The target is a DUF2147 domain-containing protein from Gilvibacter.

Target sequence: MKRRSLLFTVLFLLTHVVLTAQNSGKGPDAVLGRYWTPTKNAKIEIYKEGAKYYGKTVWTERSGVDTLNPDPKKRNQSLLGLVFLTDFTYDDGKYVDGQIYDPQNGNIYSCKMWLEPDGDLKARGYIGISLFGRTEVFEKIEE

Starting antibody Fv, with VH and VL each numbered sequentially: VH: QVQLVQSGAEVKKPGASVKVSCKAFGYYFFSVEIHWVRQAPGQGLEWVGWINFGTGKTNYAQKFQGRVTMTRDTSISTAYMELSRLRSDDTAVYYCARENFVERKLAIWGQGTMVTVSS VL: DIQMTQSPSSVSASVGDRVTIACRASESIYFFLNWYQQRPGKAPQLLIYAASKLQSGVPSRFSGSGSGTDFTLTINSLQPEDFATYYCQQSYGDPYTFGGGTKLEIK

Predicted structure:
Amino acid sequence: MKRRSLLFTVLFLLTHVVLTAQNSGKGPDAVLGRYWTPTKNAKIEIYKEGAKYYGKTVWTERSGVDTLNPDPKKRNQSLLGLVFLTDFTYDDGKYVDGQIYDPQNGNIYSCKMWLEPDGDLKARGYIGISLFGRTEVFEKIEE
Amino acid sequence: QVQLVQSGAEVKKPGASVKVSCKAFGYYFFSVEIHWVRQAPGQGLEWVGWINFGTGKTNYAQKFQGRVTMTRDTSISTAYMELSRLRSDDTAVYYCARENFVERKLAIWGQGTMVTVSS
Amino acid sequence: DIQMTQSPSSVSASVGDRVTIACRASESIYFFLNWYQQRPGKAPQLLIYAASKLQSGVPSRFSGSGSGTDFTLTINSLQPEDFATYYCQQSYGDPYTFGGGTKLEIK
């Protein structure tokens, strides 16, 4: 079913009218919304900015700061509101060319994401090629 | 640095069980795997298994199938290893070690927990 | 299971020497081989990962090489603190497995 991103849907429809006849209810904006982290101690929101998709924390079970950030100036910034999924581009059913930042060690990995039929978001982080990567599951939060 | 802090030494009799804890500090957004590795006195390192912290999925070395249970409590960032039907050759230091998302290395180790099994 | 065979089981050497330790996997593990140092009474410490990458904080006299099934740890110009036991470990697939260890002793 189509999501609450009417502004993005309208923009998308204006640029690709033919696409309205295809994948109904499953456009690039199907990923928008909120998800549990794999450990379920935080919630994230996937959002769009320009032509790219991002993810930030919107709730954390415990307060904390990003103490392992490689930029010393950011090490006292809250984990709440942390943008850790960046620069994803939609391409043929997947969100590619993005990055995932892991505050647990301060590292950034290449990443691709996709939605499963049940609405859950899979994110595969990797170094080099995705064949040697590892997939995390972000469980969809029902609205 | 991130630290893994393990529960204290245990002395057990044959046939008993032991449950060792491994508390990680820091915030877990992604699944990490907590590996358990033991070392009998004067011996090498022996892999016991891992637990995926996010999913709770486990994988045990064949030698320990049926005697080891690994669990975790995400709310207190703690993993557990329980070994049952203890025997004297289970006497060892039990280490936990953390593997972060995609890294395929055990860079962070707990201090070890000595488990002594004696009659 | 992927079996890891380490040789030699022990080495006697002097400060300043160059030491090599071999590790062989029973099947290809590509580059997914790690090396650990363990001093008496301490937890293992990671030295090398991905066959040849130096862990942060580890002195440059340690190096790793190899791929596939045959791997080598080299310690150049041994220091007194290097007398320890060394383990290889594959991280290609479950179960992760360790070599039998190499004890490096003062001659």

All structures and binding effects described here are computed, not measured.

Round 1 introduces VH E33Y, and predicted affinity increases. This CDR-H1 glutamate forms a salt bridge with target R134, whereas the tyrosine lies against the same arginine. VH F30 also loses contact with target Y101. Packing against the long arginine side chain appears to suit position 33 better than pairing with its charge. The mutation is carried forward.

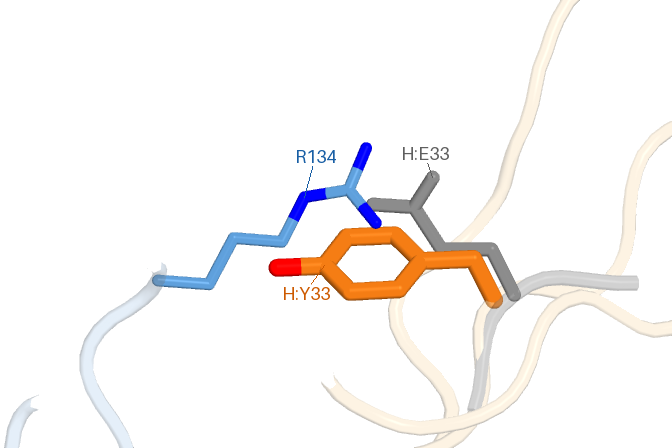
VH E33Y beside target R134, with the old side chain gray, the new one orange and target residues blue. Each close-up shows one of several predicted models, with close polar atoms joined by dashes; the text goes by what most predictions agree on, which may be fewer bonds.

With VH E103S + VL F32G in round 2, computed binding goes down sharply. Serine is too short to keep the CDR-H3 glutamate's hydrogen bonds to target N107 and Y109, and glycine removes the CDR-L1 ring that rests on target F132. Either loss could be responsible, and neither mutation is kept.

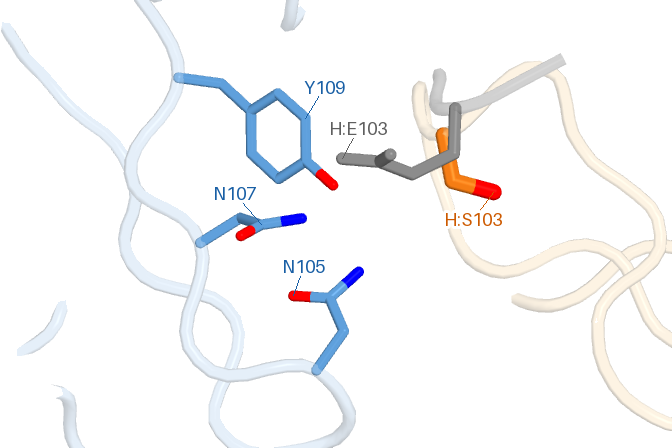
VH E103S with target N105, N107 and Y109.

Round 3, VH R104L + K105A, leaves predicted affinity about the same. Leucine gives up the arginine's hydrogen bond to the target F132 backbone and only grazes target R134, while VH position 105 has no lasting contact in either form. Neither basic side chain seems essential, but the pair is not adopted.

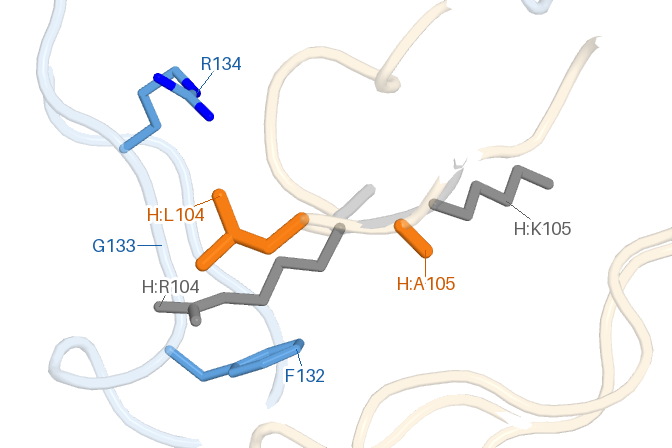
VH R104L + K105A near target F132, G133 and R134.

In round 4, VH N100E + VL F32G + VL S91A scores level with the best design so far and is set aside. VH position 100 remains at the fringe of the interface and VL position 91 outside it, while VL G32 loses most of the contact with target F132. Tolerance of this glycine points to VH E103S as the main cost in round 2, although the accompanying mutations could be compensating here.

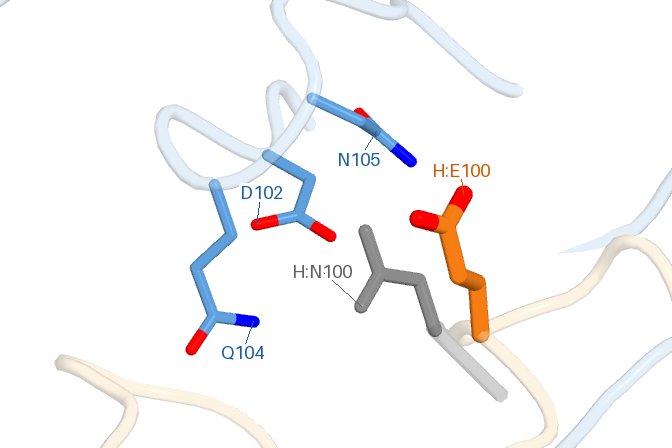
VH N100E with target D102, Q104 and N105.

Round 5 combines VH S31R + VH V102K + VL F32L, and predicted affinity falls steeply. Beforehand, VH S31 hydrogen-bonds to target E136, and VH V102 sits against target Y109, G125 and R134. Long, positive side chains may fit these sites poorly, but the mutant cannot be placed reliably on the target, so its contacts are unknown. It is discarded.

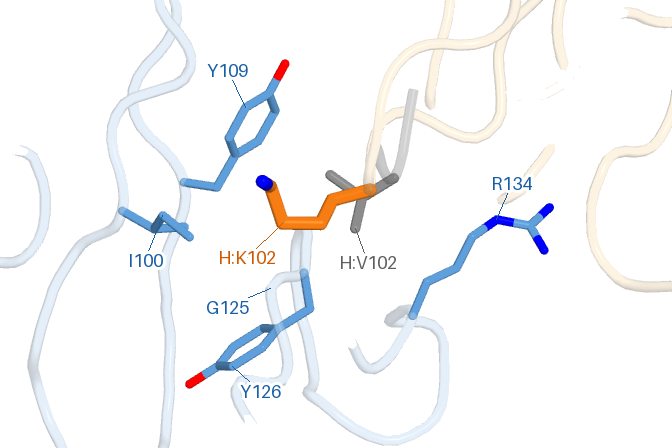
VH V102K with target I100, Y109, G125, Y126 and R134.

The round 6 variant, VH Y27W + Y28H + E99F, is predicted to bind more weakly and is dropped. Tryptophan still meets target L79 but lacks the tyrosine's hydrogen bonds to the backbone of target N41 and E61. Histidine largely preserves the contacts of VH Y28, while phenylalanine removes the salt bridge from VH E99 to target R134. The lost polar interactions are a plausible cause.

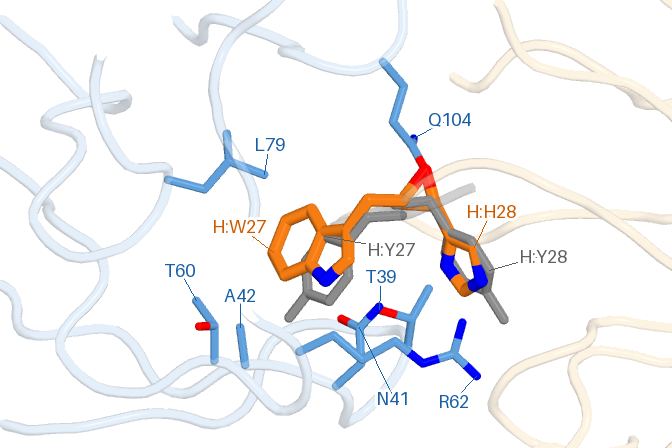
VH Y27W + Y28H among target T39, N41, A42, T60, R62, L79 and Q104.

Round 7 tests VH Y27S + VH E99W + VL Y92W, which scores far below the best design so far and is not kept. Serine forfeits both the tyrosine's hydrogen bonds and its close fit against target N41, R62 and L79. The VH E99 salt bridge disappears again, whereas VL W92 maintains contact with target F132. Losing the ring at VH position 27 may explain why the drop exceeds that of round 6.

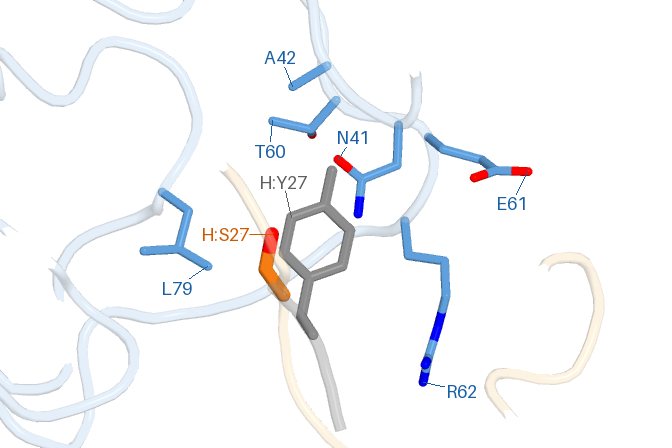
VH Y27S with target N41, A42, T60, E61, R62 and L79.

Computed binding holds steady in round 8 with VH Y33R + VL Y30G. Arginine lies against target R134 despite their like charges, and glycine gives up a contact with target F132. This fits the idea that VH position 33 contributes through packing more than charge. Both tyrosines stay in the design.

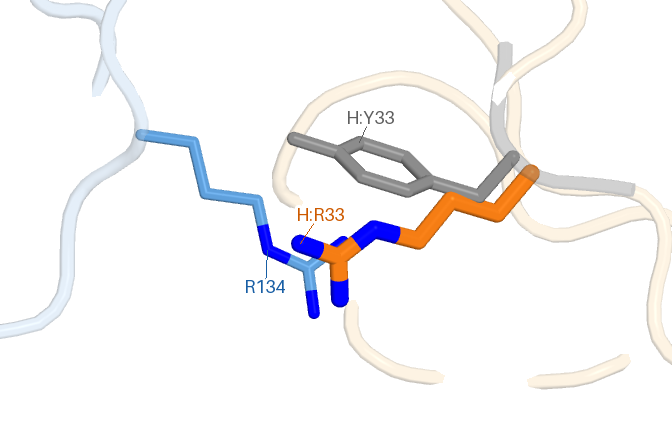
VH Y33R next to target R134.

Round 9 makes the single mutation VH V102D, and predicted affinity decreases greatly. Aspartate gains a salt bridge to target R134 and a hydrogen bond to its backbone, but abandons the valine's packing against target Y109 and G125. The site appears to need a nonpolar group, with the new bonds failing to repay the lost packing and the cost of stripping water from a charge. Valine is retained.

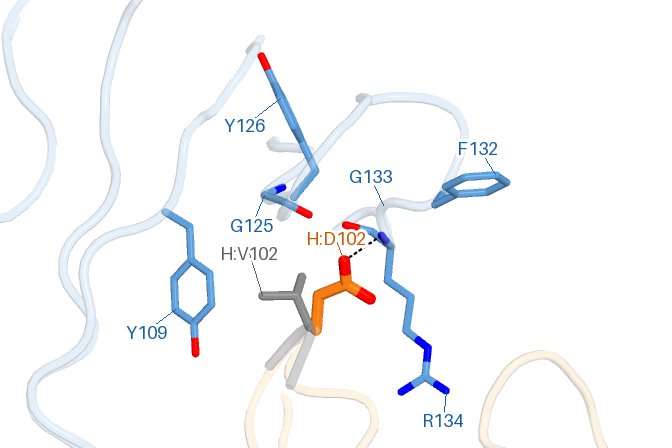
VH V102D with target Y109, G125, Y126, F132, G133 and R134.

In round 10, VH F30Y + E103N + R104Q is predicted to bind much more weakly and is rejected. Tyrosine keeps the phenylalanine's contacts with target F84, I100, D102 and F138 and adds a hydrogen bond to the target Y101 backbone. Asparagine leaves target N107 and Y109 for F132, and glutamine bonds to the backbone of target G133 instead of F132. As in round 2, losing VH E103 is a likely cause, though it is not isolated.

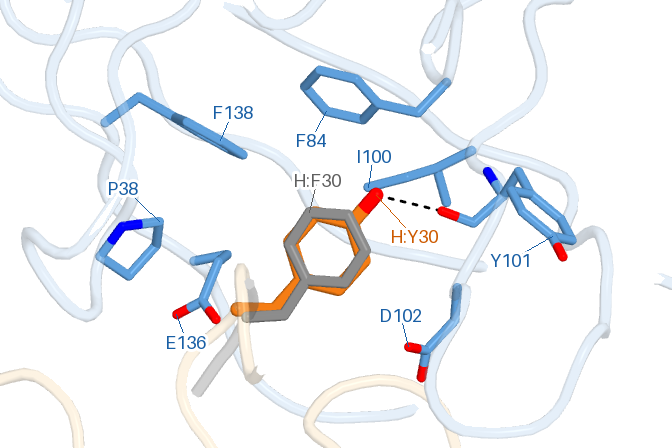
VH F30Y among target P38, F84, I100, Y101, D102, E136 and F138.

Round 11 pairs VH N100E + VL F32E, with little change in predicted affinity. VH E100 bonds to target R134 through its own backbone, while VL E32 only brushes target F132. As in round 4, the VL F32 ring looks dispensable, at least alongside VH N100E. Neither mutation is carried forward.

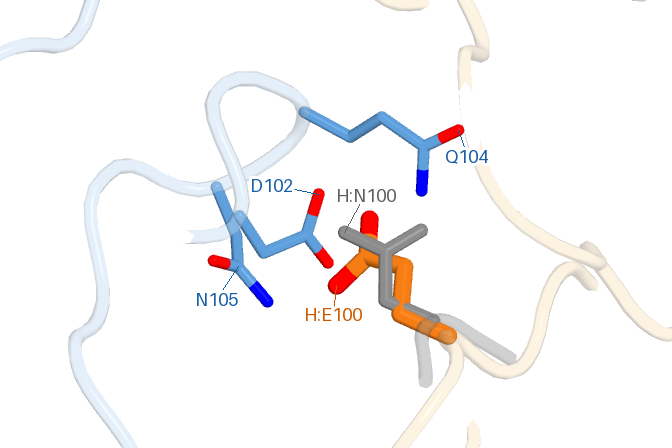
VH N100E near target D102, Q104 and N105.

After VH G26S in round 12, computed binding is essentially unchanged. A glancing contact with target R62 gives way to an equally faint one with target Q104, so the added hydroxyl seems to find no useful partner. Glycine stays.

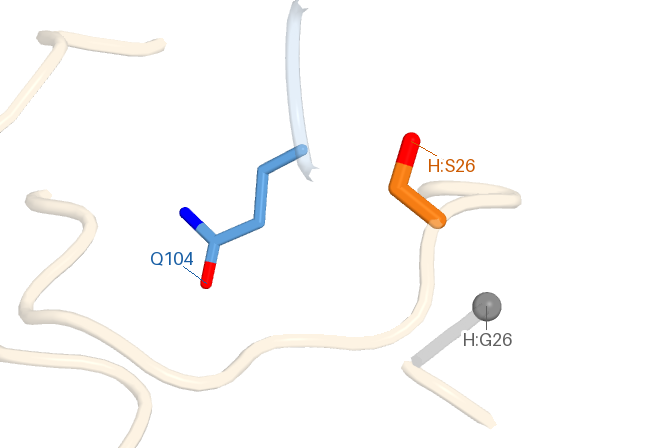
VH G26S with target Q104.

Round 13 brings VH F53L + G54N, and predicted affinity rises. In CDR-H2, position 53 has no persistent target contact before or after. At position 54, where glycine only skims the surface, asparagine hydrogen-bonds to the target P38 backbone and rests against T39. Nearby, VH F29 trades a backbone hydrogen bond to target Q104 for one to T39. The asparagine is the likelier contributor, but the mutations are tested only together, and both are kept.

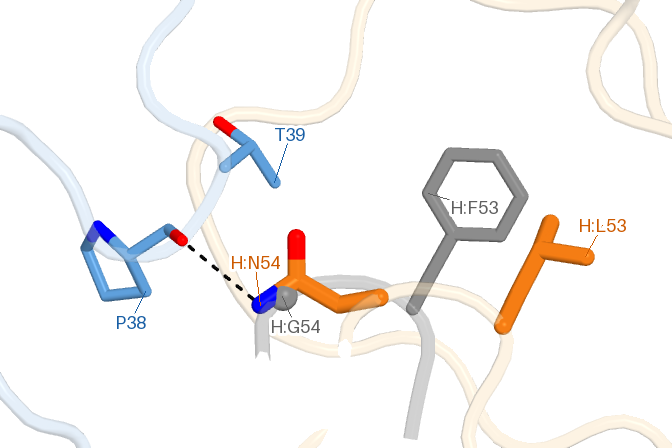
VH F53L + G54N beside target P38 and T39.

With VH F30V + N100I + V102N in round 14, predicted affinity falls far below that of the best design so far. Valine cannot fill the space that VH F30 occupies among target P38, F84, I100, D102 and F138. Isoleucine loses the hydrogen bonds that VH N100 now makes to target Y109 and R134, and VH N102 replaces nonpolar packing with a hydrogen bond to the target G125 backbone. The antibody also shifts on the target. Weakened hydrophobic anchoring probably contributes, consistent with round 9, and the set is discarded.

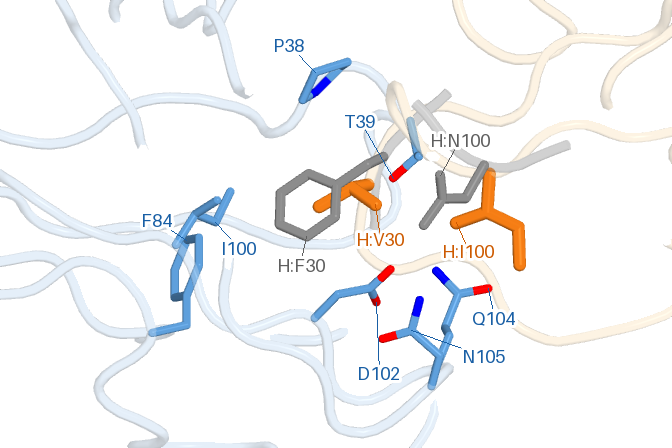
VH F30V + N100I with target P38, T39, F84, I100, D102, Q104 and N105.

The round 15 variant, VH K57E + VL F31I + VL P95R, is predicted to bind more tightly and is adopted. None of the new side chains contacts the target consistently. VL F32 takes over the contact with target I127 from VL F31, and VH E103 loses its hydrogen bond to target N107. These contacts do not explain the gain.

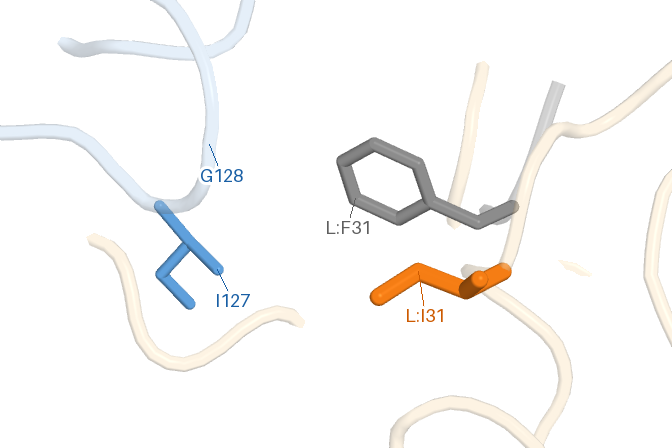
VL F31I near target I127 and G128.

The best design overall carries VH E33Y + F53L + G54N + K57E and VL F31I + P95R. Its predicted affinity is far above that of the starting antibody, and its interface is modelled with confidence.

Final sequence: VH: QVQLVQSGAEVKKPGASVKVSCKAFGYYFFSVYIHWVRQAPGQGLEWVGWINLNTGETNYAQKFQGRVTMTRDTSISTAYMELSRLRSDDTAVYYCARENFVERKLAIWGQGTMVTVSS VL: DIQMTQSPSSVSASVGDRVTIACRASESIYIFLNWYQQRPGKAPQLLIYAASKLQSGVPSRFSGSGSGTDFTLTINSLQPEDFATYYCQQSYGDRYTFGGGTKLEIK

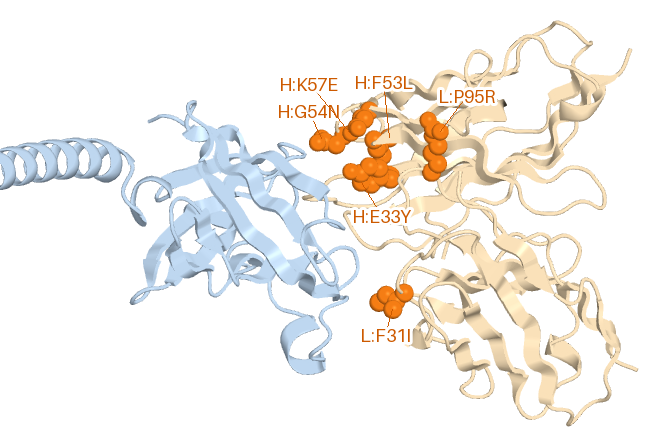
The whole final complex, with the target pale blue, the antibody pale orange and side chains that differ from the start as orange spheres.

The predictions favor an interface carried by CDR-H1 and CDR-H3. In CDR-H1, they favor tyrosine at VH 27, offering both a ring and a hydroxyl to the target surface around N41, E61 and R62, and a large aromatic at VH 30 against target F84, I100 and F138. VH S31 supplies a small polar partner for target E136. In CDR-H3, they favor a compact nonpolar residue at VH 102 against target Y109 and G125, with glutamates at VH 99 for target R134 and at VH 103 for the target's N105 to Y109 stretch. VH F29 and F101 also pack broadly but are untested.

Predicted gains accompany tyrosine at VH 33 against target R134 and asparagine at VH 54 beside target P38 and T39, while the VL contacts with target F132 appear more forgiving. The changes to avoid are a charged or polar residue at VH 102, smaller side chains at VH 27, 30 or 103, and aromatics at VH 99. Of these warnings, only the one against aspartate at VH 102 rests on a single mutation; the rest are inferred from combinations.